Designing a minibinder against the transcriptional repressor NrdR

A phenylalanine on a helix near the end of the NrdR chain offered a binder an aromatic surface to pack against. Beside it lay a loop with accessible backbone groups, and around it were nonpolar helix faces edged with charged residues. The starting design, an 84-residue minibinder, met this site with its first and fourth helices.

Target sequence: MRCPFCAHDDSQVKDSRPTDDGAAIRRRRQCEGCGARFTTFERIQLREMTVVKSDGRREVFDRSKLERSISVACRKRPVDPARIERLATAIQRQIETSGDSEIPAASVGGMVMDGLKALDSVAYIRFASVYKDFREAKDFEDFAGAVSEAGRDG

Starting binder sequence: DFDYKERMKRLLKFMKEVILSYLKKLKERGNDKAYKKYKKKVNKSKVKKYFDDDDDGDYDIDDYFEIIEYMFALVLQMREALRQ

This is the structural model for those sequences.
């Protein structure tokens, strides 16, 4: 592992622990070159996935970007960070087991919305407000109707 | 690709339209109790400025979220009142 401080390639693992959801191993490392300490996370990646953006551009699926998007929607909400991690893991696993090598970015957004609907209704509307394209008042009214069917949160 | 602030502003415009439509329906059905309740909530909330003068100044994302959350809660409550 290349040291982020001195670029030396070797480090010693000092401690390893599973994360709270058990989906990753947190490792504390010490650089053999400069002695600096840093933490790494080891996650299962069943395979590399490509995300196809709305403009046709392609990028590799980025777990950290997904987690950051969910975290923004949950900002100032009583949502345990471990639940965000578990949701991101579940979405990654769903993408990796879909049988396709590519997935539209909109489909990933749909998976996030489905997860947030079960997790926190406020985070759900926050995410929808950014990622869902409401073109007329009826689109929003239909969305509100679907939320009413799923139950009330307040 | 998409301007996220423009999407939030468009959503707010549609929420406003839906809320005004629901107020009209409550009044037309003679549900004066619900009509007065929700008219007060629109007039006394942090969204009153938006309803009166649709001023979409340069608010930060947290301000937009707060307004969206409040208006969405109103929409859901008014939908329930219209079912009765």
């Amino acid at each position: 592992m290349r040291c982020p401080f001195c670029a030396h390639d070797d480090s010693q693992v000092k401690d390893s622990r599973p994360t709270d959801d058990g989906a990753a191993i947190r490792r504390r490392r010490q650089c053999e070159g400069c002695g600096a300490r840093f933490t790494t996370f080891e996650r299962i990646q069943l395979r590399e996935m490509t995300v196809v953006k709305s403009d046709g551009r392609r990028e590799v699926f980025d777990r950290s970007k997904l987690e950051r998007s969910i975290s923004v929607a949950c900002r100032k909400r009583p949502v345990d960070p471990a639940r965000i991690e578990r949701l991101a893991t579940a979405i990654q696993r769903q993408i990796e087991t879909s049988g396709d090598s590519e997935i539209p970015a909109a489909s990933v957004g749909g998976m996030v919305m489905d997860g947030l609907k079960a997790l926190d209704s406020v985070a759900y509307i926050r995410f929808a407000s950014v990622y869902k394209d409401f073109r007329e008042a009826k689109d929003f009214e239909d969305f509100a109707g679907a939320v009413s069917e799923a139950g009330r949160d307040g | 690709d998409f301007d996220y602030k423009e999407r939030m502003k468009r959503l707010l415009k549609f929420m406003k339209e839906v809320i005004l439509s629901y107020l009209k329906k409550l009044k037309e059905r003679g549900n004066d109790k619900a009509y007065k309740k929700y008219k007060k909530k629109v007039n006394k909330s942090k969204v009153k400025k938006y309803f009166d003068d649709d001023d979409d100044g340069d608010y930060d994302i947290d301000d937009y979220f707060e307004i969206i959350e409040y208006m969405f809660a109103l929409v859901l409550q008014m939908r329930e009142a219209l079912r009765q």

All structures and effects described here came from a structural model and are plausible predictions, unverified by experiment. Each variant was made from the current lead, at first the starting design, and compared with it. Mutations always refer to the binder.

1. E69D left predicted binding unchanged. On binder helix 4, Glu69 had packed against the target's Val122 and formed a salt bridge with its Arg126. Aspartate, one methylene shorter, kept the bridge but lost the packing, which suggested that the extra reach mattered little. The mutation was not kept.

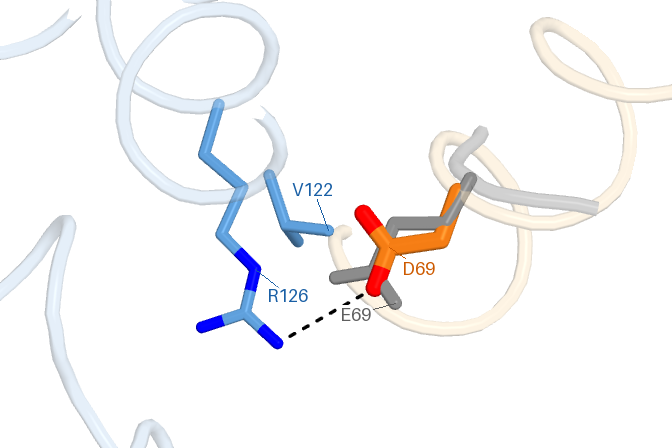
E69D beside Val122 and Arg126, with the old side chain in gray, the new one in orange and target residues in blue. Throughout, dashed lines are the polar contacts of just the one model drawn; the discussion ignores those that don't recur across predictions.

2. With R7K, predicted affinity stayed about the same. Arg7, on binder helix 1, had hydrogen-bonded to the backbone of target Val130 and Tyr131. Lysine, which lacks arginine's broad guanidinium group, only grazed the target from Ser129 to Lys132. Those backbone bonds appeared dispensable, and the starting design remained the current lead.

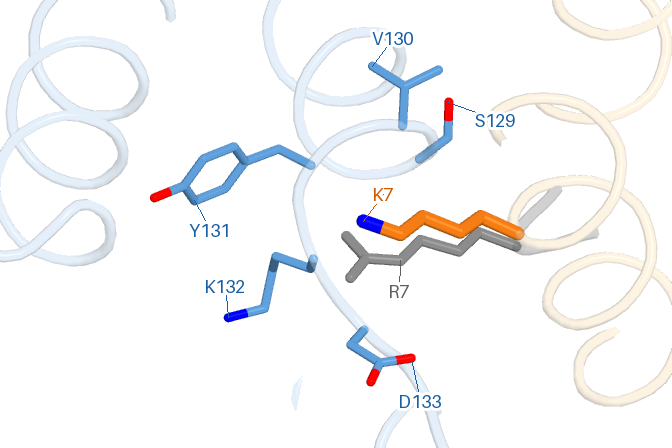
R7K and the target stretch from Ser129 to Asp133.

3. R10N+F65D+I68L made no clear difference to predicted binding. On binder helix 1, Asn10 gave up arginine's salt bridge to target Asp133 and its hydrogen bond to the Phe134 backbone. On helix 4, Asp65 traded phenylalanine's packing on target Arg126 and Val130 for a bridge to Arg126 and contact with Arg77 and Val122. Leu68 lost isoleucine's contact with target Ser129. The binder shifted and its Arg7 took over the Asp133 bridge, so gains may have offset losses. None of the mutations was retained.

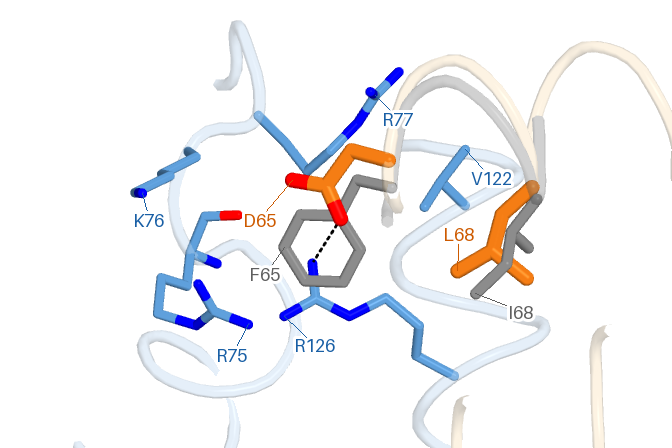
F65D+I68L near target Arg75, Lys76, Arg77, Val122 and Arg126, with the old binder overlaid on the new pose.

4. R10Q was about as likely to bind as the current lead, by the model. Glutamine preserved the hydrogen bond to the backbone of target Phe134 but, being neutral, could not form a salt bridge with Asp133. That charge pair seemed to add little, and the variant was set aside.

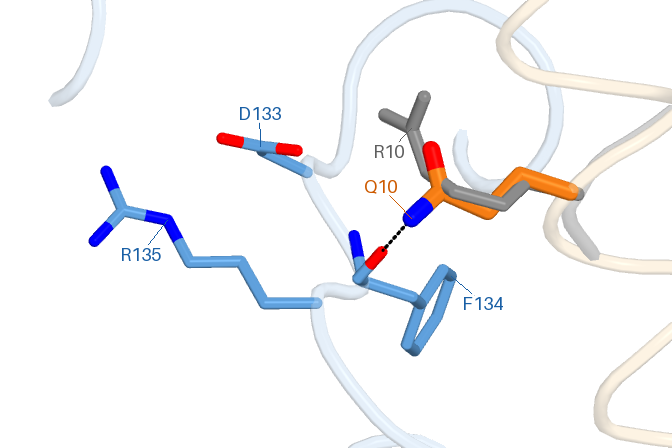
R10Q next to target Asp133, Phe134 and Arg135.

5. For D1T+R10K+E17T, the prediction again held level. Binder Lys10 reproduced both of arginine's interactions, with target Asp133 and the Phe134 backbone. Thr17 rested on target Ala137 as glutamate had, and position 1 made no lasting contact in either form. With these contacts conserved, the current lead stayed in place.

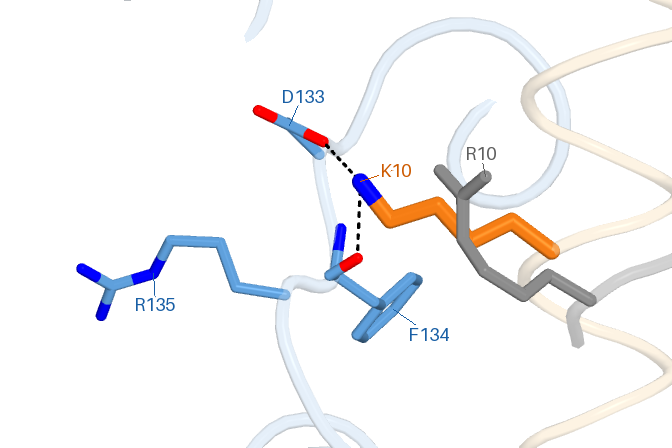
R10K with target Asp133, Phe134 and Arg135.

6. R7M+D62E+Q77W was predicted to diminish binding. Binder Met7 packed on target Val130 but could not donate arginine's hydrogen bonds. On helix 4, Asp62 had bridged to target Arg75 and Lys76, whereas Glu62 paired only with Arg75. Position 77 stayed off the target. Binder Phe65 and Ile68 also lost their packing on target Val130 and Ser129, respectively. Several small losses may have added up, but no single mutation could be blamed, and the variant was dropped.

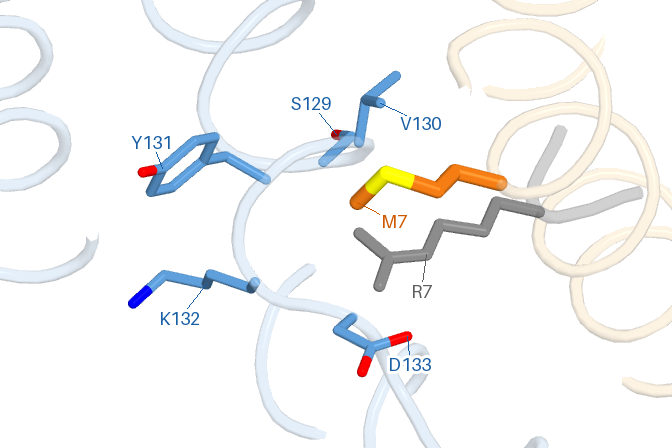
R7M alongside target Ser129 to Asp133.

7. L11F was predicted to boost binding. Leu11, on binder helix 1, had packed against target Ser129, Phe134 and Phe140. Phenylalanine kept these partners and also reached Phe143. A larger, flat ring probably filled this aromatic patch better, even though binder Arg7 and Arg10 lost their hydrogen bonds to the backbone of target Val130 and Phe134, respectively. Since it was tested alone, the mutation could be credited with the gain. It became the current lead.

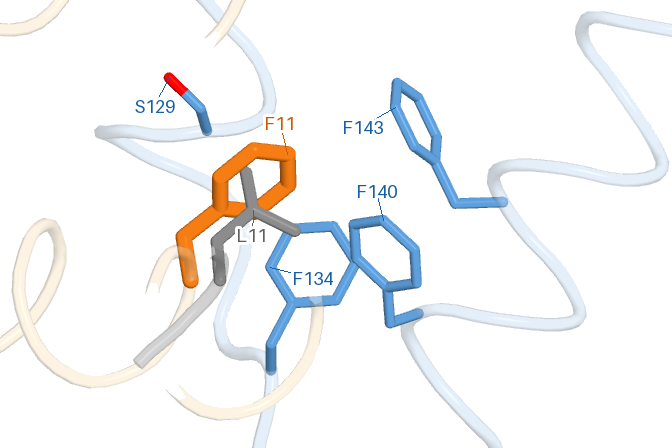
L11F among target Ser129, Phe134, Phe140 and Phe143.

8. With Y4E+F14N+E69D, predicted affinity increased. Binder Phe14 had lain along the target from Phe134 to Ala137 and against Phe140. Asn14 still touched Phe140, and its amide, which can both donate and accept, hydrogen-bonded to the backbone of Phe134, Glu136 and Ala137. Binder Glu4 kept tyrosine's packing on target Val130 and added a hydrogen bond to Tyr131. Asp69 held the Arg126 bridge without the Val122 contact, while binder Phe11 lost touch with target Phe143. Because E69D alone had been neutral earlier, the new polar contacts on helix 1 were a plausible explanation, though neither of those mutations was isolated. All three were carried into the current lead.

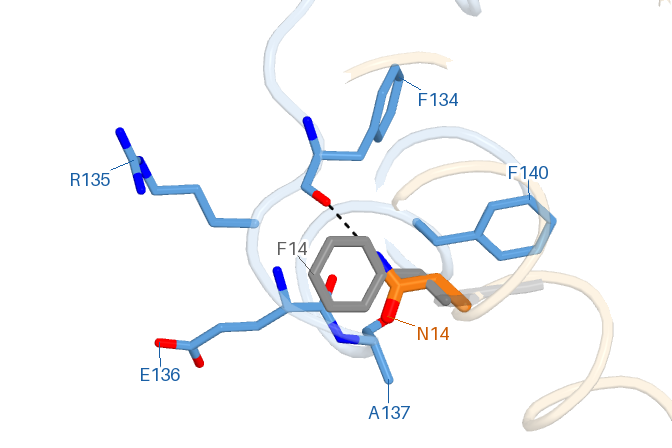
F14N against target Phe134 to Ala137 and Phe140.

9. R7N+F51E+Q77E was expected neither to help nor to hurt. Binder Asn7 kept the hydrogen bond to the backbone of target Val130 and packed there instead of on Asp133, so a short amide seemed an adequate substitute for arginine. Positions 51 and 77 had no stable target contact before or after. The variant was not adopted.

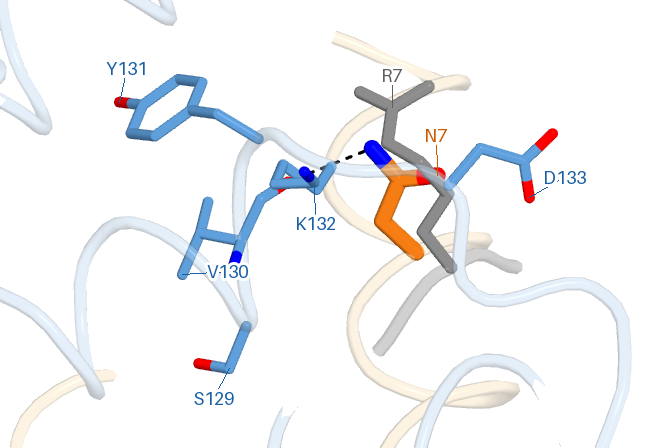
R7N beside target Ser129 to Asp133.

10. Y22K did not move predicted affinity appreciably. Tyr22, farther along binder helix 1, had packed on target Glu141 and hydrogen-bonded to it. Lysine formed a salt bridge with the same carboxylate, apparently an even exchange, and the current lead kept its tyrosine.

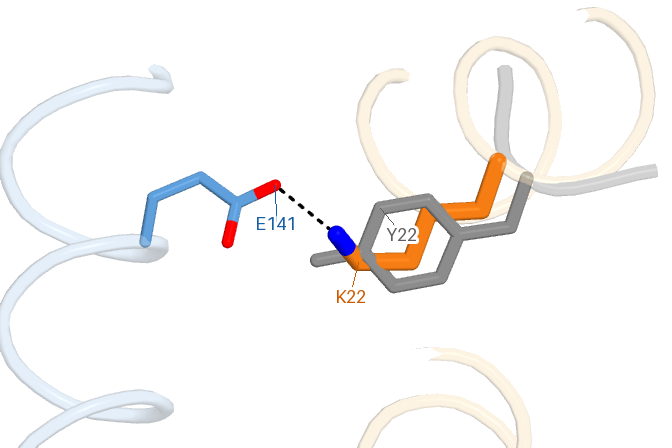
Y22K facing target Glu141.

11. After E4F, predicted binding was essentially unchanged. Phenylalanine still packed on target Val130 but had no polar group to bond with Tyr131. This suggested that the hydrogen bond from binder Glu4 was not by itself the source of the gain in variant 8. Glutamate stayed.

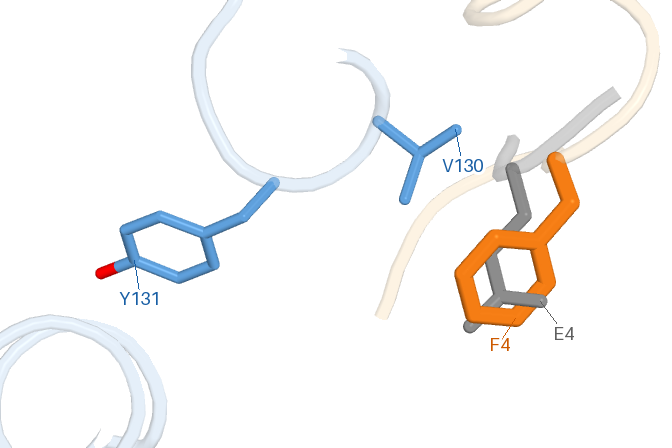
E4F near target Val130 and Tyr131.

12. S21K left the binder no more or less likely to bind, by the model. Ser21 on helix 1 had made no consistent contact, while the longer lysine reached target Glu141 and formed a salt bridge. Exposed ion pairs often barely repay the cost of shedding water, which may explain the result. The mutation was not taken forward.

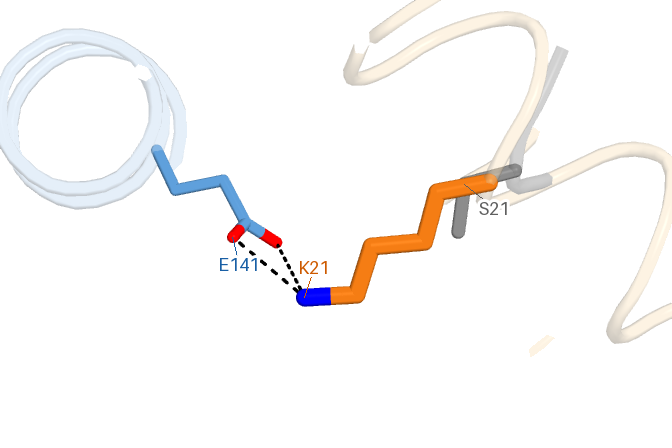
S21K and target Glu141.

13. Under R7V+F11W+E17L, predicted affinity decreased sharply. Binder Trp11 left the target's Phe134 and Phe140 and lay against Arg126, Ser129 and Val130. Val7 packed on target Val130 without arginine's backbone hydrogen bond, and Leu17 touched Arg135 where glutamate had brushed Ala137. Binder Asn14 also came away from target Phe140, and Leu76 from Val147. Tryptophan may have been too bulky for the aromatic patch and displaced the binder, although the other mutations could have contributed. The variant was discarded.

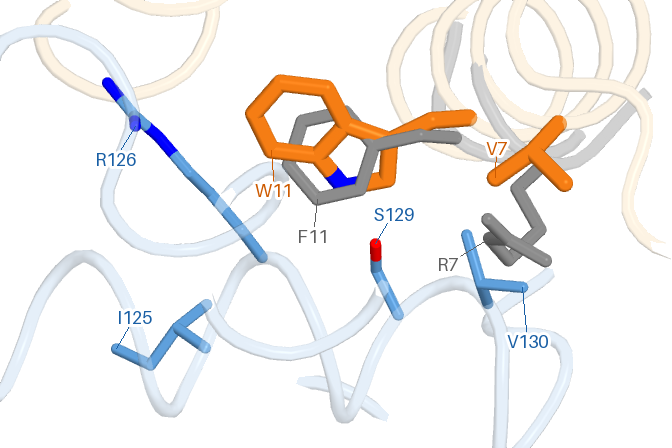
F11W+R7V near target Ile125, Arg126, Ser129 and Val130, with the old binder overlaid on the new pose.

14. V18N+R79F+E80P was expected to hurt binding. Binder Asn18 still touched target Phe140, but put a polar amide where valine had been. On helix 4, Arg79 had bridged to target Glu141, packed on Ala144 and hydrogen-bonded to Ser148, whereas Phe79 only skimmed Gly145 and Ser148. Pro80 lost glutamate's bridge to target Arg152 and, lacking a backbone NH, may have distorted the helix. Binder Asn14 also lost its bonds to target Glu136 and Ala137. The causes could not be separated, and the current lead stood.

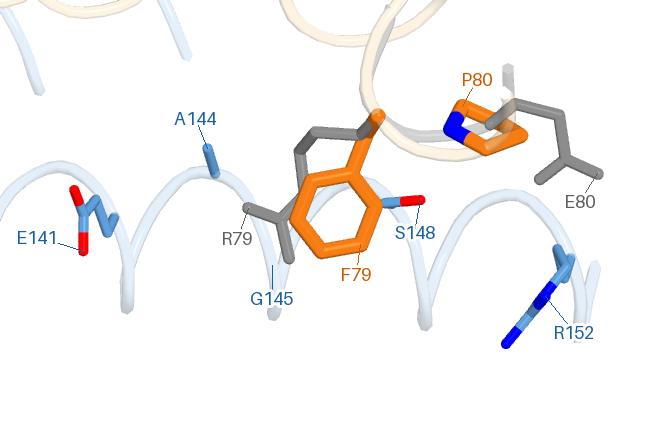
R79F+E80P opposite target Glu141, Ala144, Gly145, Ser148 and Arg152.

15. With G57S+I61M+R79M, predicted binding remained much the same. Binder Met79 gave up arginine's polar contacts but packed on target Ala144 and Gly145, small residues that leave room for a flexible chain. Binder Arg83 picked up the hydrogen bond to target Ser148. Loop position 57 stayed clear of the target, and Met61, like isoleucine, made only glancing contact. Nothing was carried forward.

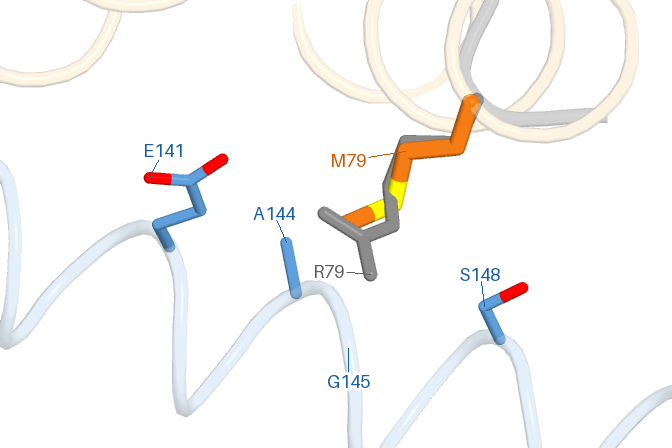
R79M near target Glu141, Ala144, Gly145 and Ser148.

16. R7N+N14L+M15Q produced no real change in predicted affinity. Binder Asn7 again bonded to the backbone of target Val130, and Gln15 packed on Phe140 as methionine had. Leu14 lost asparagine's backbone hydrogen bonds but packed against target Phe134, Ala137 and Phe140. Those bonds therefore seemed replaceable, perhaps by the snug fit of a similarly sized side chain. The current lead was retained.

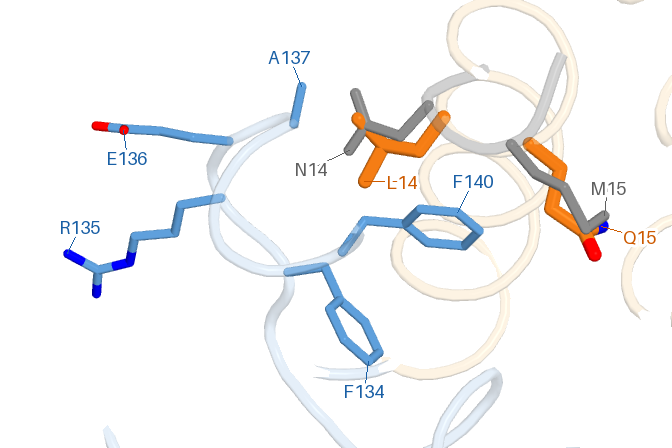
N14L+M15Q beside target Phe134 to Ala137 and Phe140.

17. R79M alone was neutral for predicted binding and was not kept. Methionine again lay on target Ala144 and Gly145, with binder Arg83 bonding to Ser148. The Glu141 salt bridge thus looked expendable, which made its loss an unlikely sole explanation for variant 14.

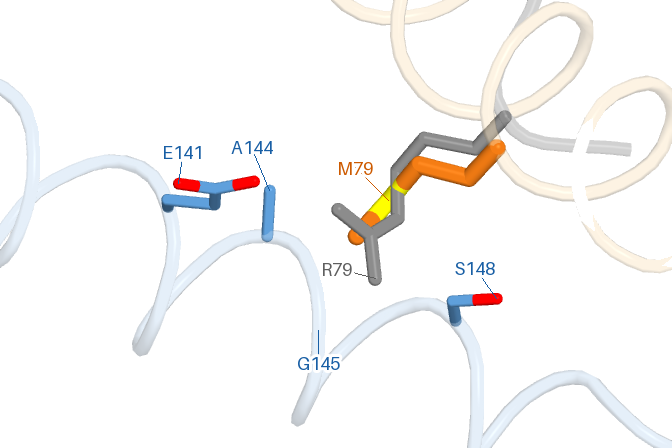
R79M on its own, with target Glu141, Ala144, Gly145 and Ser148.

18. R7N+Y22K+R79M matched the current lead in predicted affinity and did not replace it. Binder Asn7 held the backbone of target Val130, and Met79 packed on Ala144. This time Lys22 found no stable partner, so neither position 22 nor 79 engaged target Glu141, further evidence that this carboxylate was optional.

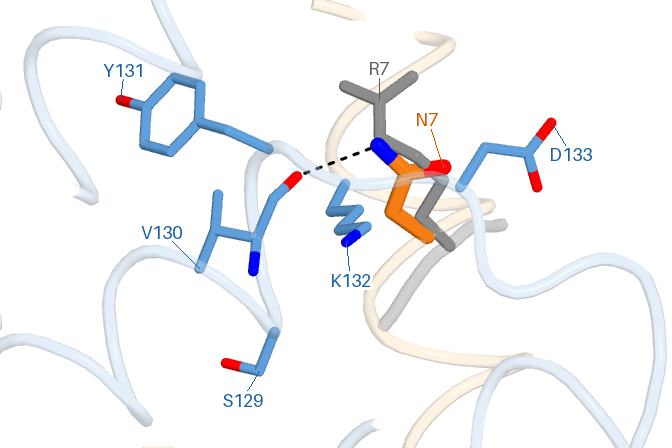
R7N, from the combination with Y22K and R79M, beside target Ser129 to Asp133.

19. For R7N+M15Q+Y22L, predicted binding was roughly unchanged. Binder Asn7 and Gln15 maintained contact with target Val130 and Phe140, respectively, while Leu22 lost tyrosine's hold on Glu141. Binder Asn14 lost its bonds to target Glu136 and Ala137, as in variant 14, but here without an evident penalty. The variant was not adopted.

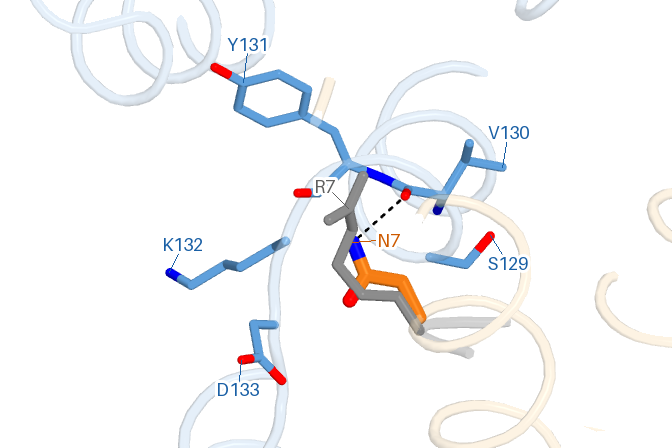
R7N, from the combination with M15Q and Y22L, beside target Ser129 to Asp133.

The best design overall was variant 8, which differed from the start by Y4E+L11F+F14N+E69D. Its predicted binding was greatly improved over the starting design, and its interface was modelled with confidence.

Final binder sequence: DFDEKERMKRFLKNMKEVILSYLKKLKERGNDKAYKKYKKKVNKSKVKKYFDDDDDGDYDIDDYFEIIDYMFALVLQMREALRQ

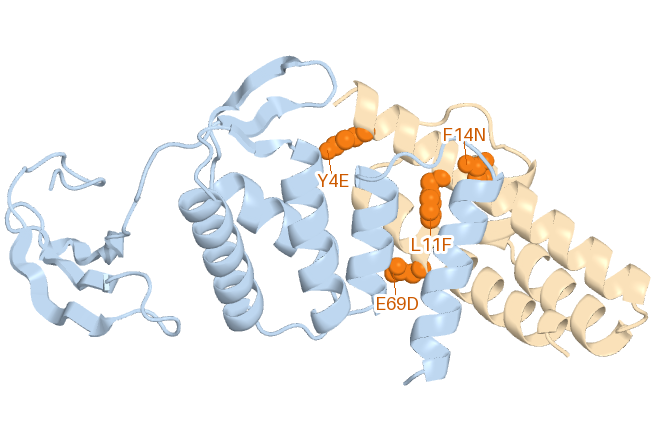
The final complex, with the target in pale blue, the binder in pale orange and the side chains that differ from the start as orange spheres.

Above all, the predictions favored close packing around the target's Phe134 and Phe140. Phenylalanine at binder position 11 was the only mutation to improve predicted binding on its own. Binder Met15, Val18 and Val75 also touched Phe140, and glutamine was tolerated at 15. On helix 4, Phe72 spanned target Ile125, Phe140, Phe143, Ala144 and Val147, with Leu76 beside it on Val147. Positions 72, 75 and 76 were never mutated, so their importance was inferred from the structure alone.

Along the target's Val130 to Ala137 stretch, the model favored a medium-sized residue at binder position 14, either asparagine or leucine. Position 7 accepted the polar side chains of arginine, lysine and asparagine, and position 4 accepted glutamate or phenylalanine against Val130. The best design paired binder Asp62 with target Arg75 and Asp69 with Arg126, but removing salt bridges to Asp133 or Glu141, or adding one to Glu141, changed little.

The predictions argued against combinations containing tryptophan at binder position 11, nonpolar residues at 7, asparagine at 18, or phenylalanine at 79 with proline at 80. Each appeared only alongside other mutations, so these remained cautions about likely causes.